Target, a DUF4192 family protein from Tessaracoccus antarcticus (the sequence may be one domain of it): MLLSRHVACDDQPGSDPTELALLLQDEELFGEVLAQLSTSSAERLRPRLAAARRVSDDTVAPNVLALLVLACWLDGEGAQQSDCLGQLESLDPCHPLMPLLVAMHHKAAPPGIWDL
Starting binder, a nanobody, with residues numbered sequentially along the chain: QVQLVESGGGSVQAGGSLRLSCVASGDIRSIKNMGWFRQAPGKEREGVAALNTVFDVTYYADSVKGRFTVSLDNAKNTVYLQMNSLKPEDTALYYCAASTRYPEGPLKPSKYDYWGQGTQVTVSA

Modelled complex:
């Protein structure tokens, strides 16, 4: 329910960045947001993830950053992608998605490959 | 819609090598990850090695790093597990698995939708 307000519903007023950051600590909800990210959804989701990052402490930020890196890559925001990846590497170099996120950066693959 | 068939299991002495094969058929274009899992008697199924088919990223359990190598032959739709320096504790039923999503836990069995029937590997002291 709260995930739908942040992920599935465009421009929902009252969305709380702190609430989203905390929800992403739940493995099931994290996986659901990961599954919803695509070249078509990243435009809407990246700003919400960025807002969640800004309110996240160092223990909460890694999951938010991992999805934000992906969203930036999908949305074509290369500078933000690189910055967020650097932050994630500093905070949690062993994050489960790190190998995938690093590979995306190095291969320079077009984002459309994600949606296949 | 995806079928997976493993082969290559057998018995070897400690220090030996085996190569497992897993042939994928059906709706294989939808596969994002393939992995090898194993289950020893009395233990839970555990991830051994996995490969993301889109970005060619590989993952290994700590217990097999440096000894096992996962690889993919796209022309044959076959994923391999090369197992070197085998130990008795590697004895298990080995399964191939596939996922149509990008799993946040590539070595977690619960993140895989399609499974083979398994192939036995036995390593004697």
């Amino acid at each position: 329910m709260l995930l739908s307000r942040h992920v599935a519903c465009d421009d929902q007023p009252g969305s709380d960045p702190t609430e989203l950051a905390l929800l992403l600590q739940d493995e099931e909800l994290f996986g659901e947001v990961l599954a919803q990210l695509s070249t078509s959804s990243a435009e809407r989701l990246r700003p919400r993830l960025a807002a969640a990052r800004r309110v996240s402490d160092d223990t909460v930020a890694p999951n938010v950053l991992a999805l934000l890196v992906l969203a930036c890559w999908l949305d074509g925001e290369g500078a933000q992608q690189s910055d967020c990846l650097g932050q994630l590497e500093s905070l949690d170099p062993c994050h489960p998605l790190m190998p995938l996120l690093v590979a995306m950066h190095h291969k320079a693959a077009p984002p459309g490959i994600w949606d296949l | 819609q995806v079928q997976l068939v493993e082969s290559g299991g057998g018995s070897v002495q400690a220090g030996g090598s085996l190569r497992l094969s897993c042939v994928a058929s059906g709706d294989i274009r939808s596969i994002k990850n393939m992995g090898w899992f194993r289950q020893a008697p009395g233990k839970e199924r555990e991830g051994v090695a996995a490969l993301n088919t889109v970005f060619d990223v590989t993952y290994y359990a700590d217990s097999v790093k440096g000894r096992f190598t996962v690889s993919l032959d796209n022309a044959k739709n076959t994923v391999y597990l090369q197992m070197n320096s085998l130990k008795p504790e590697d004895t298990a039923l080995y399964y191939c698995a596939a996922s149509t999503r990008y799993p946040e836990g590539p070595l977690k069995p619960s993140k895989y939708d399609y499974w083979g029937q398994g192939t036995q590997v036995t390593v004697s002291a």

The structures here are computed, not measured, and so is every effect on binding: each is a judgement drawn from how a structure prediction model scored the interface.

Trial 1 combined two changes to the starting design, F55E in CDR2 and E104H in CDR3, and computed binding went down sharply. In the starting design, the binder's F55 lay against the target's W73, L100, M104, K107, I113 and W114. The binder's E104 touched F30 but sat close to E27, a residue of the same charge. The model could not place either new side chain reliably, so their contacts are unknown. A likely factor is that a charged glutamate suits the largely nonpolar surroundings of position 55 poorly, but the two changes were not tested apart. The starting design stayed the current lead.

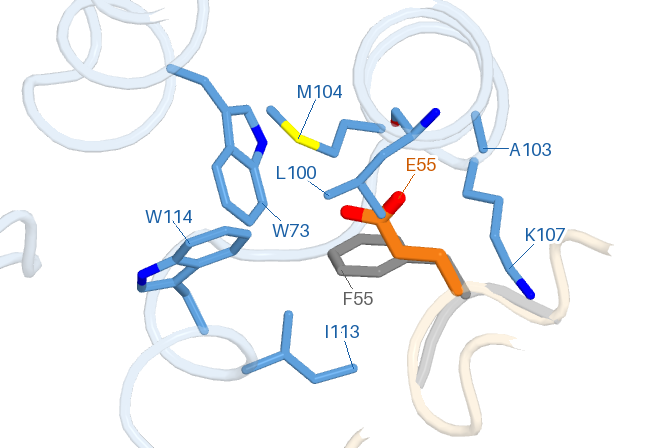
F55E, laid onto the earlier design's pose, with the old side chain in gray, the new one in orange and target residues including W73, L100, M104 and W114 in blue. Throughout, dashed lines are the polar contacts of just the one model drawn; a bond that most other predictions lack is treated as absent in the text.

Trial 2 made a single change in CDR3, Y102A, and the modelled interface deteriorated. Y102 had rested against the target's W114. The alanine still reached W114 and also met L34, while the binder's K32 moved into contact with W114. The number of neighbours therefore does not account for the loss. A plausible reason is that alanine's small methyl group offers much less surface than tyrosine's aromatic ring. The change was dropped.

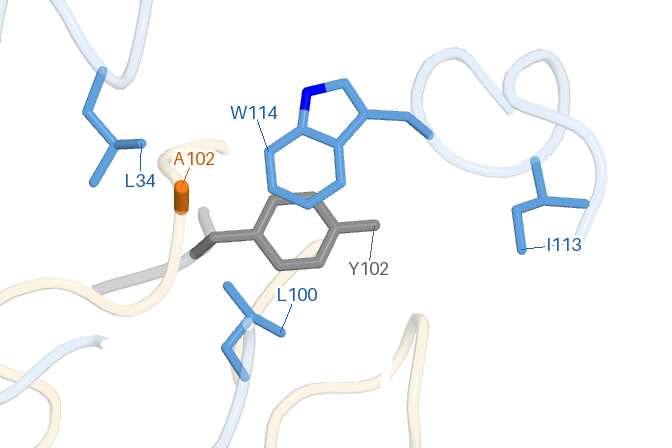
Y102A, with the target's L34, L100, I113 and W114.

Trial 3 paired F55L in CDR2 with K111R in CDR3, and was predicted to destabilize the complex. F55 had the same broad set of neighbours as before, and K111 formed a salt bridge with the target's E27. Neither replacement was placed with confidence. Leucine is nonpolar like phenylalanine but smaller and without a ring, which may have cost contact with the target, whereas arginine keeps lysine's positive charge. The trial cannot say which change did the harm. The current lead was still the starting design.

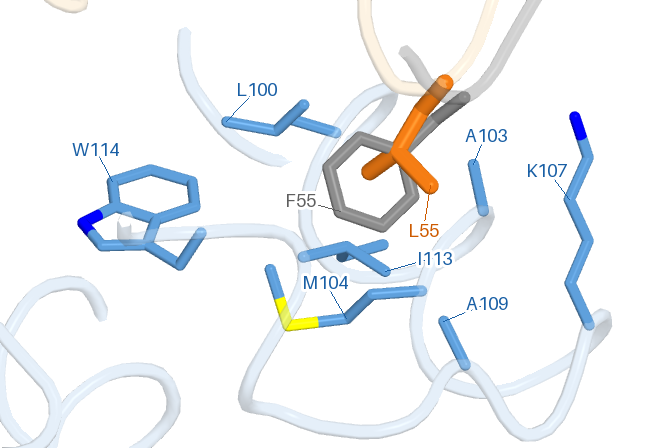
F55L, with target residues including L100, M104, K107, I113 and W114.

Trial 4 joined Y59F in CDR2 to E104R in CDR3, and computed binding fell a long way. Y59 had lain against the target's P99, and E104 had touched F30 with its like charge near E27. Y59F removes only a hydroxyl group, and E104R puts a positive charge near a negative one, which might have been expected to help. With no dependable placement for either new side chain, the contacts leave the result unexplained. Neither change was kept.

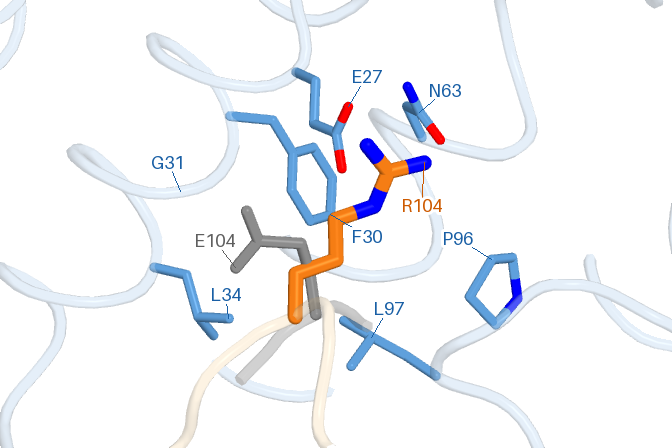
E104R, with target residues including E27, F30, L34, P96 and L97.

Trial 5 changed one CDR3 residue, G105H, and the modelled interface improved. Glycine has no side chain to offer, and G105 had made no lasting contact with the target. The histidine formed a hydrogen bond to the target's E27 and also lay against E27 and P96. The likely benefit is a polar ring where there had been nothing to reach the acidic residue. As this was the only change, the gain belongs to it. G105H was carried forward, and the design containing it became the current lead.

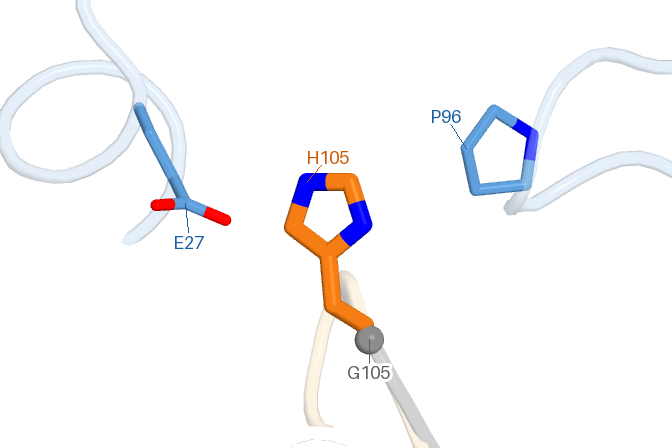
G105H, with the target's E27 and P96.

Trial 6 brought in V54A and F55K, neighbours in CDR2, and the pair was predicted to destabilize the complex strongly. V54 had touched the target's I113, while F55 had covered W73, L100, M104, K107, I113 and W114. Neither new side chain could be placed reliably. Together the changes took away nonpolar bulk and added a positive charge near the target's own K107, a probable source of the loss, though the share of each is unknown. The lead remained the design with H105.

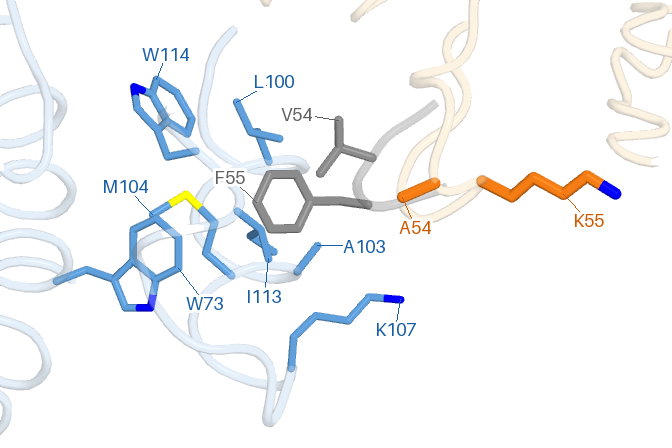
V54A and F55K, laid onto the earlier design's pose, with target residues including W73, L100, K107, I113 and W114.

Trial 7 made K32A in CDR1 and R101L in CDR3, and computed binding went down by a large margin. The side chain of K32 had formed a hydrogen bond to the backbone of the target's L116, while R101 had only grazed A35. The new positions were uncertain, but alanine's side chain cannot form a hydrogen bond, so that link could not have survived. This may explain part of the drop; R101L was not tested separately. Both changes were set aside.

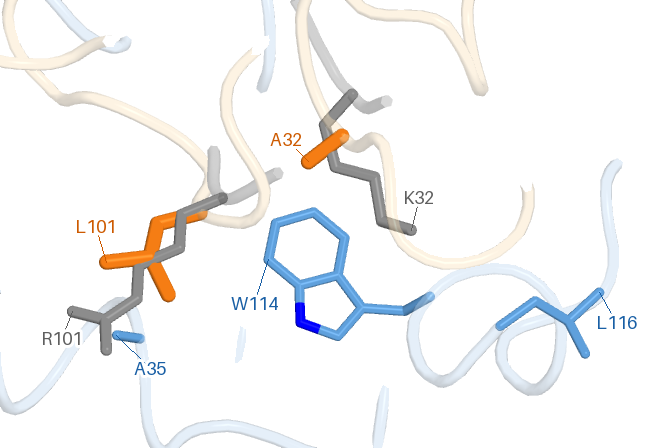
K32A and R101L, with the target's A35, W114 and L116.

Trial 8 returned to CDR3 position 102 with Y102M alone, and the modelled interface deteriorated badly. Tyrosine had met the target's W114; methionine met W114 and L100 as well. On contacts alone this looks like a fair exchange, so the list of neighbours does not explain the result. One possibility is that flexible, nonaromatic methionine is a poorer partner for the ring of W114. Tyrosine stayed in the current lead.

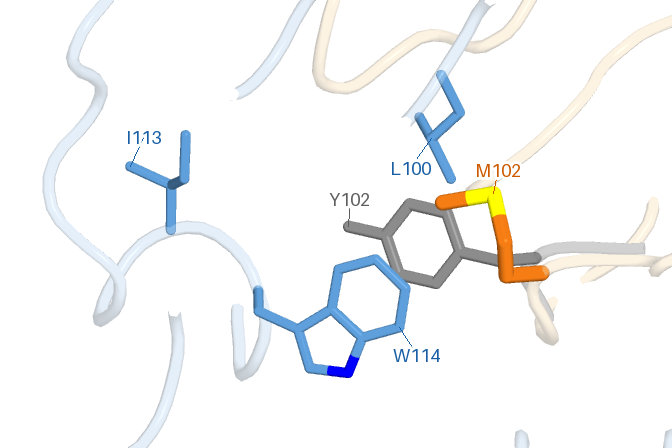
Y102M, with the target's L100, I113 and W114.

Trial 9 coupled Y59R in CDR2 with Y102A in CDR3, and computed binding dropped steeply. R59 gave up the contact with the target's P99 and formed a side-chain hydrogen bond to the backbone of P96. A102 still touched W114. Around them, K32 exchanged its hydrogen bond to the backbone of L116 for one to the backbone of W114, which it now also touched; N52 reached L100, and F55 lost K107. The new contacts evidently did not compensate. The loss of two aromatic side chains may be why, but the pair cannot be divided. Neither change went forward.

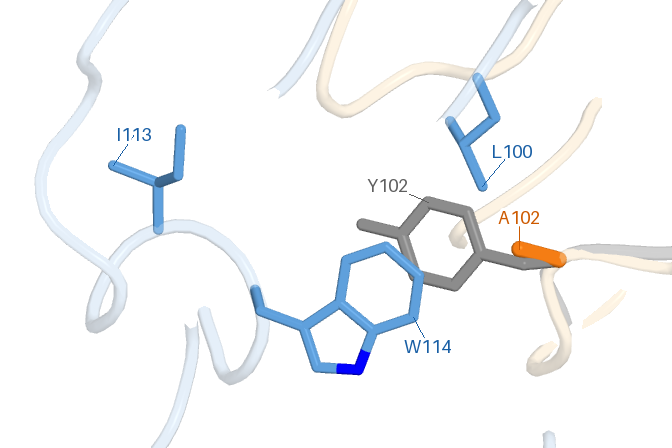
Y102A, with the target's L100, I113 and W114.

Trial 10 tried Y102W and K111E, both in CDR3, and was predicted to destabilize the complex. W102 touched the target's L100 and W114, and its side chain formed a hydrogen bond to the backbone of W114. K111, which in this lead made only slight contact with E27 and E28, became a glutamate with no lasting contact. F55 shifted too: its side chain lost K107 and W114 and touched A109, while its backbone formed a hydrogen bond to K107. Placing a negative charge near two acidic target residues is a reasonable suspect, but the tryptophan was not tested without it. The lead did not change.

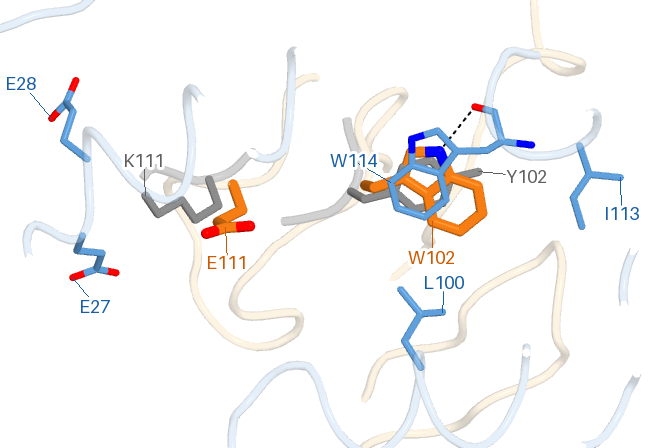
Y102W and K111E, with the target's E27, E28, L100, I113 and W114.

Trial 11 changed V57W in CDR2, and the modelled interface became much worse. V57 had lain against the target's P99 and L100. The tryptophan had no reliable placement, so its contacts cannot be described. It is far larger than valine, and may simply have been too bulky for the space beside those residues. Since nothing else was altered, the loss can be assigned to this change. Valine was retained.

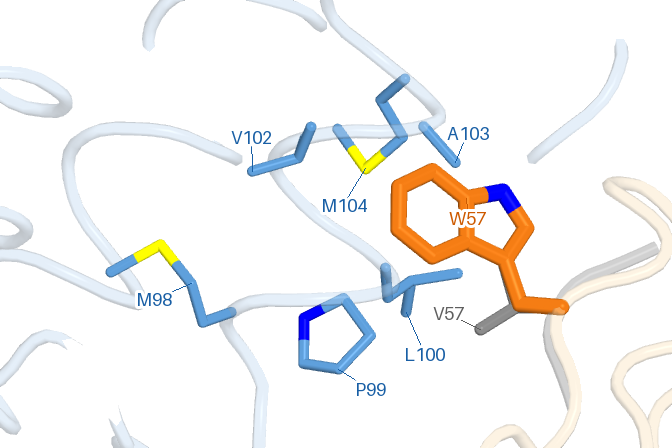
V57W, laid onto the earlier design's pose, with target residues including P99, L100, A103 and M104.

Trial 12 altered two adjacent CDR3 residues, P103V and E104L, and computed binding went up. P103 had only skimmed the target's L97; V103 skimmed L34 and L97. E104 had touched F30 with its like charge beside E27, whereas L104 lay against E27, F30, P96 and L97. Elsewhere, N52 gained contact with L100 and Y102 with L34, while the salt bridge between the binder's D56 and the target's K107 disappeared. A nonpolar leucine probably suits F30, P96 and L97 better, and it removes the like charge near E27. How much P103V added is unknown. Both changes joined G105H in the new current lead.

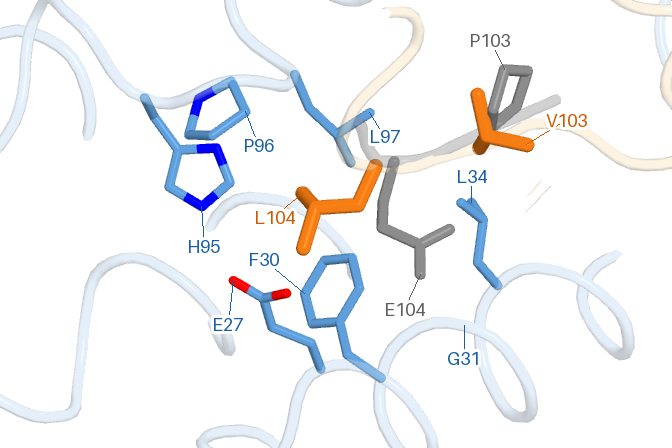
P103V and E104L, with target residues including E27, F30, L34, P96 and L97.

Trial 13 changed R29L in CDR1, and computed binding held about level. Arginine and leucine alike made only slight contact with the target's L116. With so little interaction at stake, the loss of a positive charge probably mattered little. The change was not adopted.

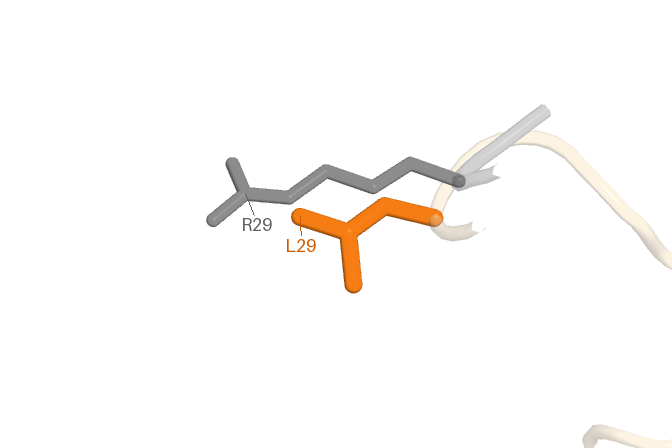
R29L, with no target residue close enough to be drawn.

Trial 14 combined M34V in CDR1 with K108R in CDR3, and was predicted to stabilize the complex. Residue 34 had no lasting contact with the target before or after. At 108, the salt bridge with the target's E27 was present with lysine and remained with arginine, as fits two side chains of the same charge. The contacts therefore do not show where the gain came from, and the trial does not separate the changes. Both were carried forward into the new current lead.

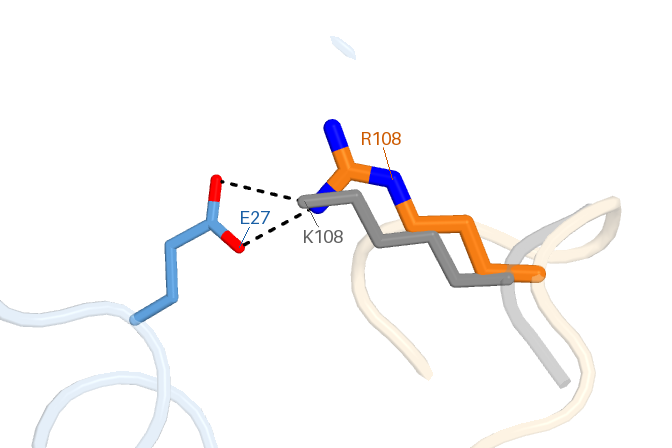
K108R, with the target's E27.

Trial 15 put R29L in CDR1 together with T58E in CDR2, and the modelled interface was essentially unchanged. Residue 29 again only brushed L116, and neither threonine nor glutamate at 58 had a steady target contact. That lack of firm contact is the likely reason for the flat result. Neither change was taken up.

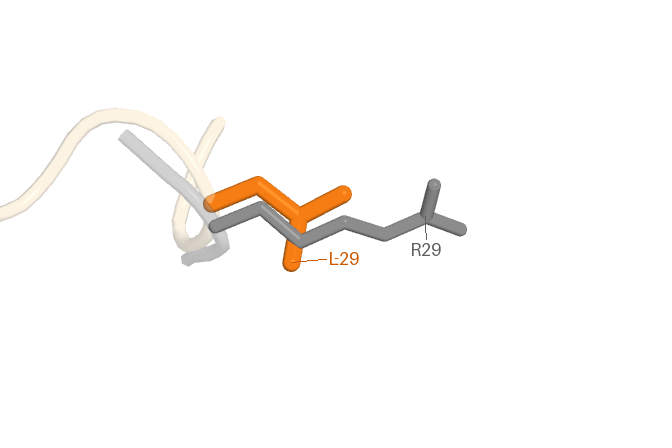
R29L, with no target residue close enough to be drawn.

Trial 16 paired V57P with Y59S, both in CDR2, and computed binding fell heavily. P57 kept valine's contacts with the target's P99 and L100 and added A103. S59, however, lost tyrosine's contact with P99 and gained nothing steady, and L104 no longer touched E27. Serine is small and polar, so it probably could not replace the tyrosine ring, though a part played by proline cannot be excluded. The current lead kept V57 and Y59.

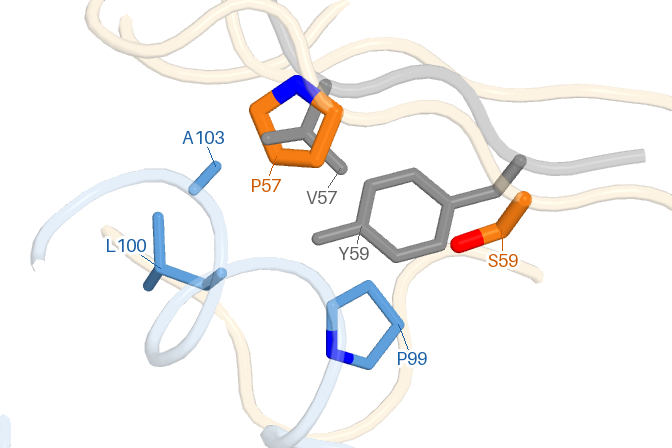
V57P and Y59S, with the target's P99, L100 and A103.

Trial 17 changed D113E in CDR3, and computed binding neither rose nor fell appreciably. Neither side chain had a steady contact with the target. The negative charge was also preserved, so a neutral result is unsurprising. Aspartate stayed.

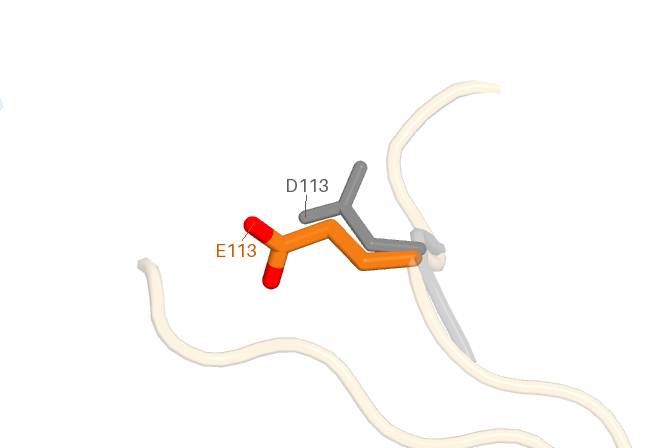
D113E, with no target residue close enough to be drawn.

Trial 18 tested T58E in CDR2 by itself, and the modelled interface again stayed about the same. As in the earlier pairing with R29L, neither side chain at 58 held a steady contact with the target, which probably explains why a new negative charge made no clear difference. The change was not carried forward.

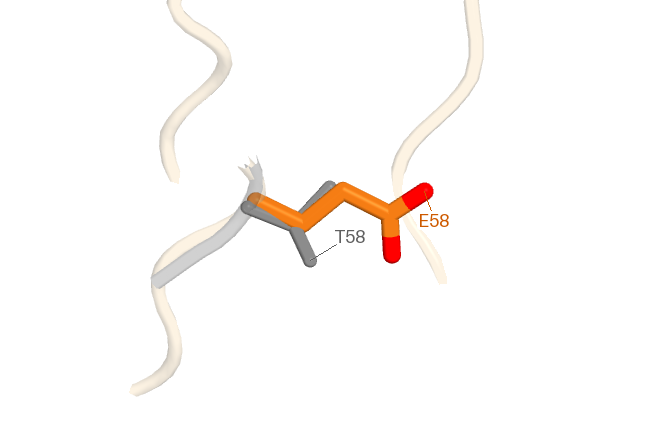
T58E, with no target residue close enough to be drawn.

The best design overall was therefore the lead set in trial 14, carrying M34V, P103V, E104L, G105H and K108R. Its computed binding was far better than that of the starting design.
Final binder: QVQLVESGGGSVQAGGSLRLSCVASGDIRSIKNVGWFRQAPGKEREGVAALNTVFDVTYYADSVKGRFTVSLDNAKNTVYLQMNSLKPEDTALYYCAASTRYVLHPLRPSKYDYWGQGTQVTVSA

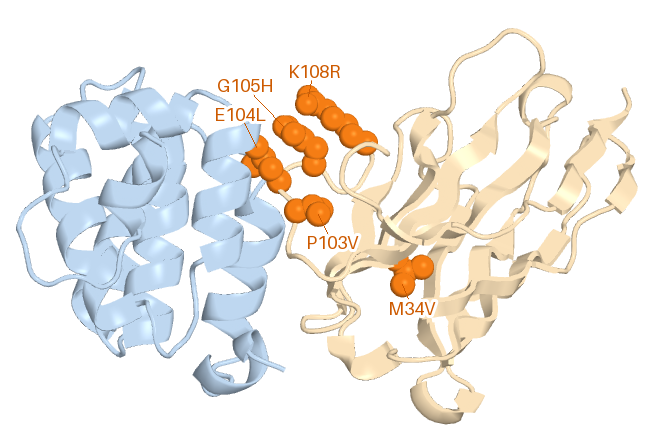
The whole final complex, with the target in pale blue, the binder in pale orange and the side chains that differ from the start as orange spheres.

For this target, the predictions favor a nonpolar, partly aromatic CDR2 surface combined with a CDR3 that meets both greasy and acidic residues. At 55, they favor phenylalanine against W73, L100, M104, K107, I113 and W114; glutamate, leucine and lysine all appeared in losing designs, though always beside another change. Valine at 57 suits P99 and L100, and tryptophan there is best avoided. Tyrosine at 59 looks worth keeping near P99, with the caution that its replacements were never tested alone.

In CDR3, tyrosine at 102 is favored beside L34 and W114: alanine and methionine each lost as single changes, while tryptophan lost only in company with K111E. A nonpolar leucine at 104 appears to suit F30, P96 and L97, although it arrived with P103V. Histidine at 105 has the clearest support, reaching E27 and P96. A positive side chain at 108 and lysine at 111 match the acidic E27 and E28, and a negative charge at 111 looks risky, though it was tried only beside Y102W. Lysine at 32 is also prudent to keep, though its removal was tested only alongside R101L. Positions 29, 58 and 113 offer little leverage: the changes tried there left computed binding about where it was.